The site on this GntR family transcriptional regulator posed a mixed chemical problem. Leucine, valine and proline offered nonpolar surface, but glutamates, an aspartate and arginines lay among them, so a nanobody had to cover greasy patches while accommodating both kinds of charge.

Target: MLKVKVDRSETLVLHDQVAAELRRAIAEGEALPGERLPPARDLAAVLGVNRNTVLRALRLLRDEGLLEFRRGRGITVAGTRERGAVVARTKELLEFAREQGYRREELVQIIKTIP

Starting nanobody: QVQLVESGGGSVQAGGSLRLSCAASGNISDIRIMGWFRQAPGKEREGVAALNRGSGKTYYADSVKGRFTVSLDNAKNTVYLQMNSLKPEDTALYYCAAGRYPPLGFSLLEQFMDYWGQGTQVTVSA

Here is the predicted structure of the unmutated complex.
Amino acid sequence: MLKVKVDRSETLVLHDQVAAELRRAIAEGEALPGERLPPARDLAAVLGVNRNTVLRALRLLRDEGLLEFRRGRGITVAGTRERGAVVARTKELLEFAREQGYRREELVQIIKTIP
Amino acid sequence: QVQLVESGGGSVQAGGSLRLSCAASGNISDIRIMGWFRQAPGKEREGVAALNRGSGKTYYADSVKGRFTVSLDNAKNTVYLQMNSLKPEDTALYYCAAGRYPPLGFSLLEQFMDYWGQGTQVTVSA
């Protein structure tokens, strides 16, 4: 199980720790393009940090292009739900290919040759 | 408005197996996580297992890892909990739950579950 853990003894880097855990969760497919994140208040409660720390982390991820702040919809992972579906299926294909002994680079070459 | 209906509970001897089902209906397009919680008599409700509908990733409480498997049939909008090697301490009322947010490491916290079923009883005798 993926757990978000924050070292509260190091307050100067607290928002960076939150951002790093969220960045990792996005990279691992816990949240897909177009998906909405929980509100900052709820994230703060679960992480045991104040809301402003979470907001700083979310703004860092927005500035990196990983999140979008959308009026009326809150905060979403950048991209569309359709792109998120494609990403999810592509990750399934990558895992299957690895099980069959293909490296990522080899799979990319196969994709290039398919009509 | 999402409705969750559990089934498959019952009584079994220790070491046995049960499979729970939870059918989801209604406005399910926004559901991102589905999972199972349980509450034993006199105890707080705890997370058991969950599944991210988008990525297919699964999450388990340490107490059930290796014995329980959560899975999803997208065509039927039904999540399953296969429970093997059951122990008397697994006796509880099991609830299906669903949430509108990706798990982000919070998949077994009921705070992020928006919809709940009525529960199905699992009883494991020694």
């Amino acid at each position: 199980m993926l757990k978000v853990k924050v070292d509260r003894s190091e307050t100067l880097v607290l928002h960076d720790q939150v951002a790093a855990e969220l960045r990792r969760a996005i990279a691992e497919g816990e949240a897909l393009p177009g998906e909405r994140l929980p509100p900052a208040r709820d994230l703060a409660a679960v992480l045991g940090v104040n809301r402003n720390t979470v907001l700083r982390a979310l703004r860092l991820l927005r500035d990196e292009g990983l999140l979008e702040f959308r009026r009326g919809r809150g905060i979403t992972v950048a991209g569309t739900r359709e792109r998120g579906a494609v990403v999810a299926r592509t990750k399934e294909l990558l895992e299957f290919a690895r099980e069959q002994g293909y490296r990522r680079e080899e799979l990319v070459q196969i994709i290039k040759t398919i009509p | 408005q999402v409705q969750l209906v559990e089934s498959g509970g019952g009584s079994v001897q220790a070491g046995g197996s049960l499979r729970l089902s939870c059918a989801a209906s209604g406005n399910i397009s926004d559901i991102r996580i589905m999972g199972w919680f349980r509450q034993a008599p006199g105890k707080e409700r705890e997370g058991v297992a969950a599944l991210n509908r988008g990525s297919g990733k699964t999450y388990y409480a340490d107490s059930v890892k290796g014995r329980f498997t959560v899975s999803l049939d997208n065509a039927k909008n039904t999540v399953y909990l296969q429970m093997n090697s059951l122990k008397p301490e697994d006796t509880a009322l099991y609830y299906c739950a669903a949430g509108r947010y990706p798990p982000l490491g919070f998949s077994l916290l009921e705070q992020f579950m928006d919809y709940w079923g009525q529960g199905t009883q699992v009883t494991v005798s020694a």

Numbering runs sequentially along each chain, without an antibody scheme. All structures and binding outcomes here were computed, and none was measured.

## Candidate 1: D30I and L108W

With D30I in CDR1 and L108W in CDR3, predicted binding was essentially unchanged, and the starting design remained the current lead. Position 30 had no steady target contact with either side chain. Tryptophan gave up Leu108's packing on the target's Met1, suggesting that this contact mattered little.

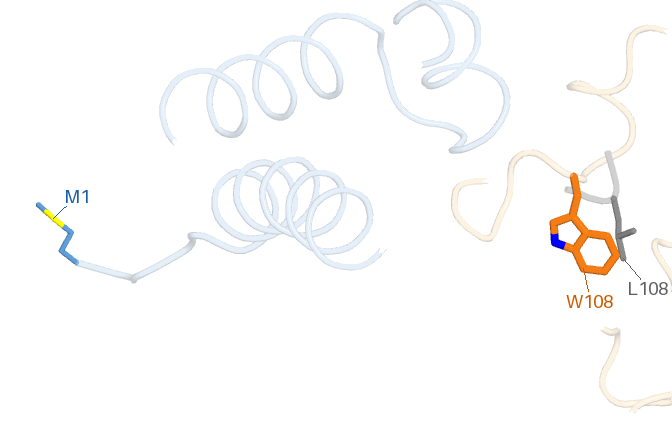
L108W near the target's Met1, with the old side chain gray, the new one orange and target residues blue. Only one of the repeated predictions is pictured each time, with dashes for its possible hydrogen bonds; only those that persist from model to model count as bonds in the text.

## Candidate 2: Y101L and G105F

Pairing Y101L with G105F, both in CDR3, was predicted to bind worse. Tyr101 had lain against the target's Arg36, Leu37, Pro38 and Pro39, while Gly105 only grazed its Leu2. No reliable pose emerged, so lost aromatic surface and added bulk were both possible causes.

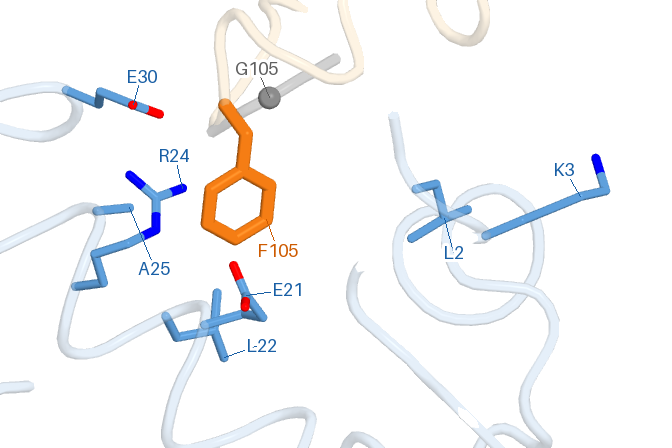
G105F among target residues including Leu2, Leu22, Ala25 and Glu30.

## Candidate 3: Y101W and P102G

The Y101W and P102G candidate was predicted to bind worse, with no dependable placement on the target. Tryptophan kept an aromatic ring but enlarged it. Glycine removed the proline that had packed on the target's Ala31 and may have loosened CDR3.

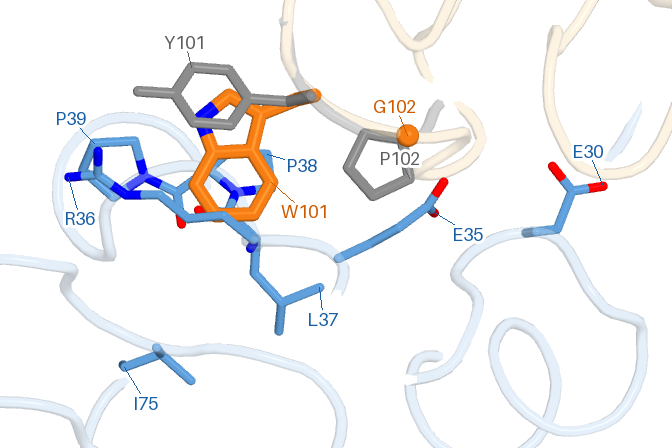
Y101W and P102G laid onto the earlier pose, beside target residues including Arg36 through Pro39.

## Candidate 4: P102I and G105S

P102I together with G105S weakened predicted binding and left the pose uncertain. Isoleucine could still offer nonpolar surface to the target's Ala31, but proline's rigidity and glycine's backbone freedom were both gone. Either might have shaped the loop.

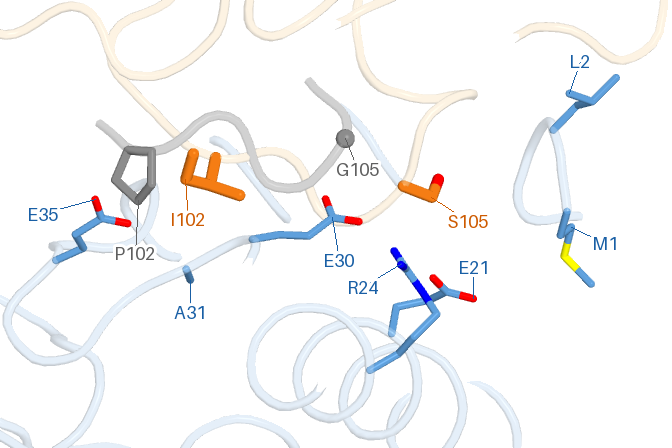
P102I and G105S near target residues including Leu2, Glu30 and Ala31.

## Candidate 5: Y59F and L108N

Combining Y59F in CDR2 with L108N gave a design predicted to bind worse. The first removed a hydroxyl from the ring resting on the target's Glu30, and the second put a polar amide where leucine had met its Met1. Without a trustworthy pose, the cause stayed unresolved.

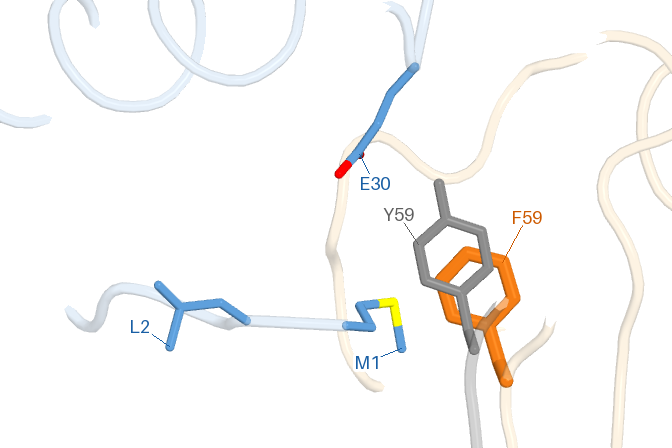
Y59F with the target's Met1, Leu2 and Glu30.

## Candidate 6: R32L

R32L, in CDR1, was predicted to bind far better and became the current lead. Arginine had formed a salt bridge with the target's Glu35 but also sat close to its positively charged Arg81. Leucine kept the packing on Glu35 without either charge interaction. Relieving the repulsion apparently outweighed losing the salt bridge.

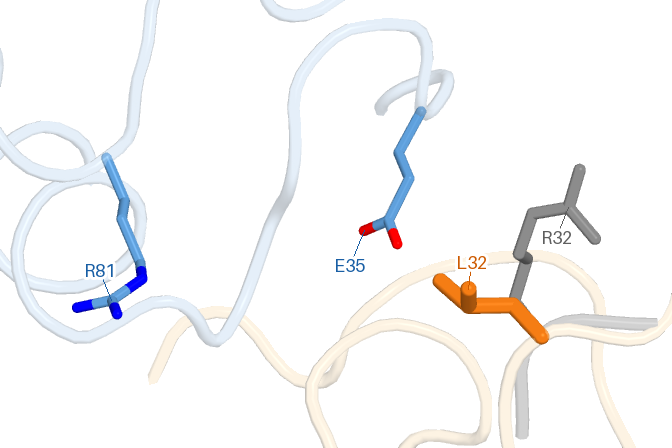
R32L beside the target's Glu35 and Arg81.

## Candidate 7: L109Y

Adding L109Y in CDR3 made predicted binding worse. In the current lead, Leu109 had no steady contact, whereas tyrosine reached the target's Val46. However, the binder's Leu108 lost Val46, its Tyr59 lost packing on Glu30, and its Arg100 approached the target's Arg36. The new contact seemed not to repay those changes.

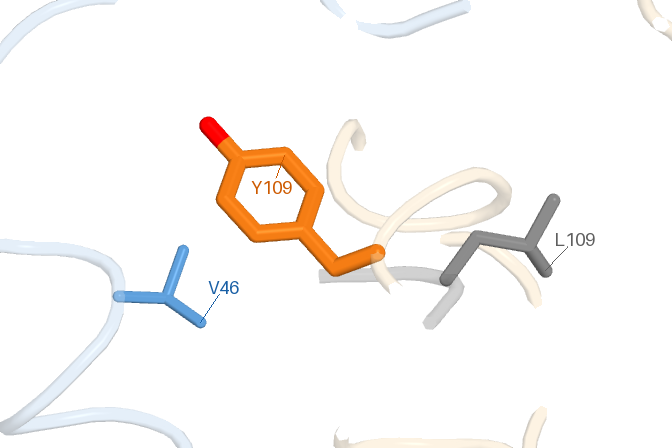
L109Y near the target's Val46, with the old binder laid onto the new pose.

## Candidate 8: L32N and S107G

With L32N in CDR1 and S107G in CDR3, the nanobody was predicted to bind worse. Asparagine exchanged packing on the target's Glu35 for a hydrogen bond, and position 107 made no steady contact either way. The binder's Leu104 also left the target's Leu22, and Arg100 neared the target's Arg36. Nonpolar packing may suit position 32 better, though neither mutation was tested alone.

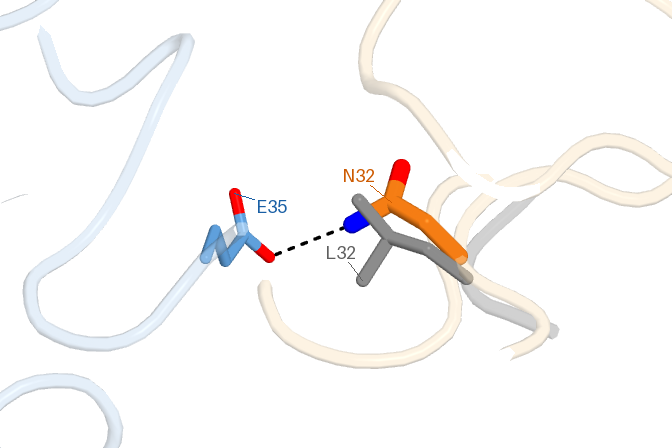
L32N beside the target's Glu35, with the old binder laid onto the new pose.

## Candidate 9: G105Q

G105Q was predicted to bind worse than the current lead. Glycine's backbone had hydrogen-bonded to the target's Glu30, while glutamine merely brushed its Met1. The binder's Lys57 gained a salt bridge with Glu30, but Tyr59 and Leu104 lost packing on Glu30 and Leu22, respectively. A side chain here probably hindered the backbone's close approach.

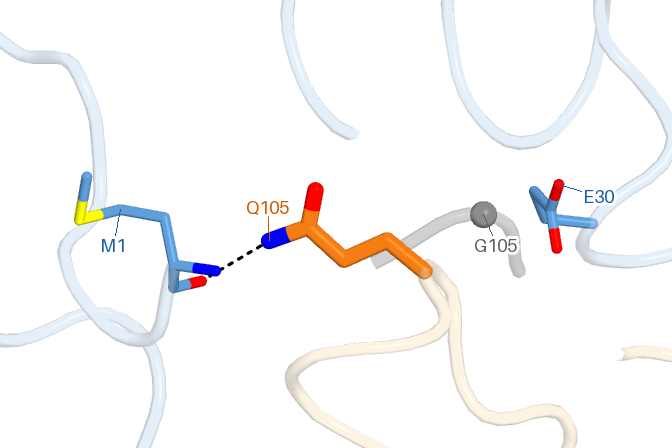
G105Q with the target's Met1 and Glu30, the old binder laid onto the new pose.

## Candidate 10: S55P

Predicted binding became far worse with S55P in CDR2. Proline kept serine's packing on the target's Leu32 and added Ala88, yet the binder's Tyr101 lost Arg36 and its Leu104 lost Leu22. The constrained backbone may have shifted the fit, although the contacts did not fully explain so large a drop.

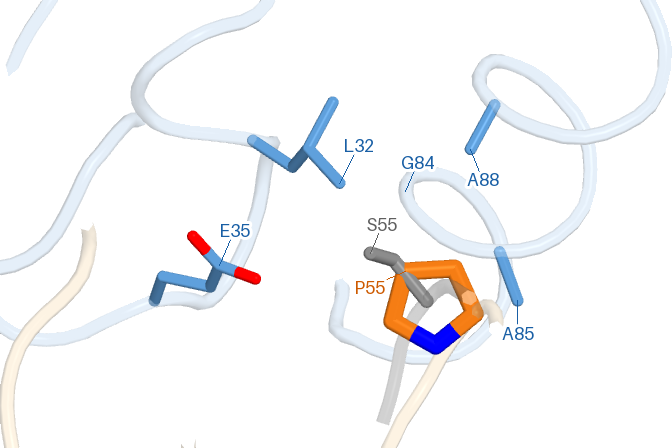
S55P near target residues including Leu32 and Ala88, with the old binder laid onto the new pose.

## Candidate 11: L104M and L109Y

The CDR3 pair L104M and L109Y was predicted to bind worse. Methionine kept leucine's contact with the target's Pro38 but traded Leu22 for Ala31 and Leu37. Tyr109 again reached the target's Val46 as Leu108 lost it. Since L109Y had already been unfavorable alone, methionine's own effect was unclear.

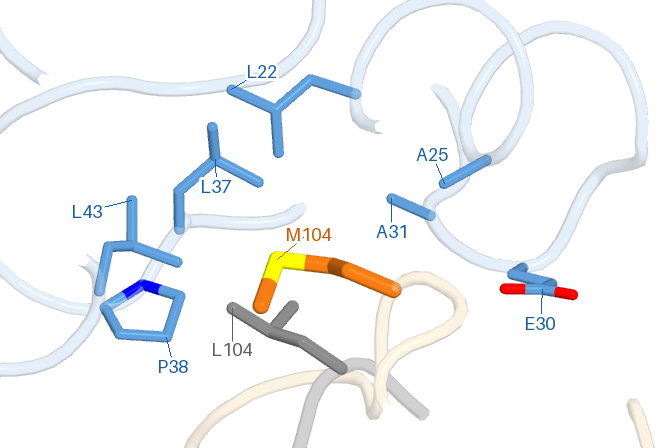
L104M among target residues including Leu22, Ala31, Leu37 and Pro38.

## Candidate 12: N52Y and G54T

N52Y and G54T, both in CDR2, were predicted to bind better and joined R32L in the current lead. Asn52 had hydrogen-bonded to the backbone of the target's Glu30. Tyrosine instead packed on the target's Glu30, Leu32 and Glu35, hydrogen-bonding to Leu32's backbone and to Glu35. Where glycine had only skimmed the surface, Thr54 packed on that same leucine and also hydrogen-bonded to Glu35.

The binder's Lys57 regained its Glu30 salt bridge, and Leu104 traded Leu22 for Ala31 and a backbone hydrogen bond with Glu30, while Leu108 lost Val46. Both new side chains combined nonpolar surface with a hydroxyl, which plausibly suited this mixed loop, but their contributions were not separated.

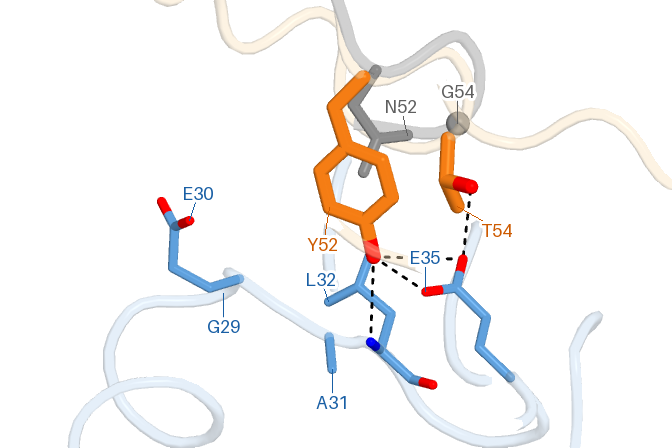
N52Y and G54T against the target's Gly29 through Leu32 and Glu35, with the old binder laid onto the new pose.

## Candidate 13: Y52N and S55T

The reversion Y52N, combined with S55T, was predicted to bind far worse. Asparagine retained only a hydrogen bond to the target's Glu35, while Thr55 packed on the target's Leu32, which serine had grazed. The binder's Thr54 lost both its contacts and Lys57 its salt bridge. Tyr52 may have organized this network, but S55T could also have disturbed it.

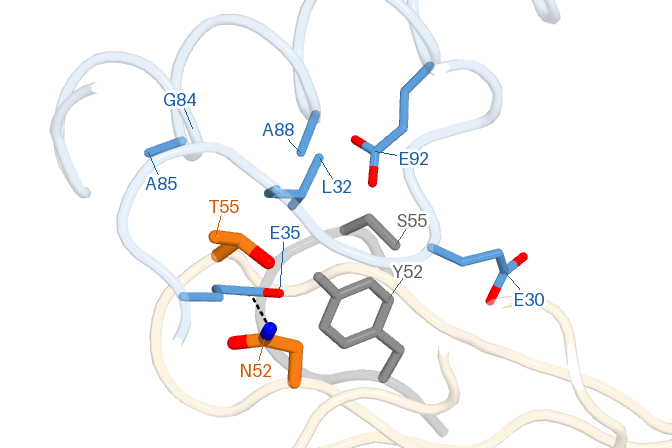
Y52N and S55T near target residues including Glu30, Leu32 and Glu35.

## Candidate 14: F112D

F112D, in CDR3, left the nanobody predicted to bind far worse, with no credible pose. Phenylalanine had covered the target's Pro38, Asp42 and Val46. Aspartate probably both sacrificed that packing and brought a negative charge toward Asp42.

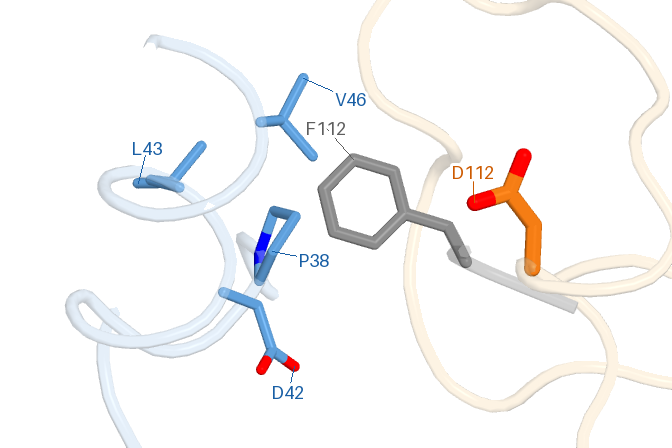
F112D beside the target's Pro38, Asp42, Leu43 and Val46.

## Candidate 15: Y101L

On its own, Y101L was predicted to bind far worse, and no pose could be trusted. Leucine presumably could not replace tyrosine's broad, flat face along the target's Arg36 through Pro39. Hydrophobicity alone appeared insufficient here.

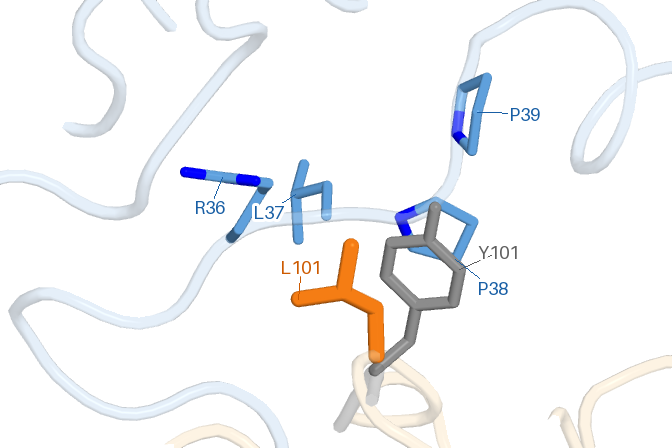
Y101L alongside the target's Arg36, Leu37, Pro38 and Pro39.

## What the predictions favored

The best design was candidate 12, carrying R32L, N52Y and G54T. It had a confidently modelled interface and was predicted to bind far better than the start.

Final nanobody: QVQLVESGGGSVQAGGSLRLSCAASGNISDILIMGWFRQAPGKEREGVAALYRTSGKTYYADSVKGRFTVSLDNAKNTVYLQMNSLKPEDTALYYCAAGRYPPLGFSLLEQFMDYWGQGTQVTVSA

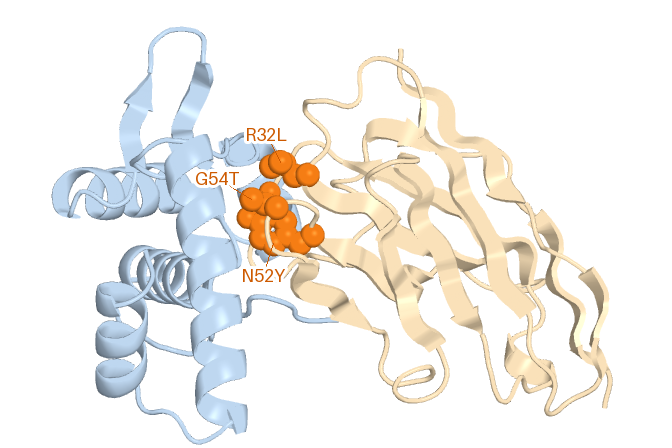
The final complex, with the target pale blue, the binder pale orange and side chains that differ from the start as orange spheres.

The predictions favored aromatic side chains at binder positions 101 and 112, with Tyr101 along the target's Arg36 through Pro39 and Phe112 over its Pro38, Asp42 and Val46. Around the target's Glu30 through Glu35, they favored the hydroxyl-bearing pair Tyr52 and Thr54, an uncharged leucine at binder position 32, and glycine at 105. Lys57, Tyr59, Pro102, Leu104 and Phe106 also contributed contacts, though none was tested alone.

They argued against positive charge near the target's Arg81, negative charge near its Asp42, and, in the binder, leucine at 101, proline at 55 and tyrosine at 109. Added contacts appeared useful only when the surrounding fit survived.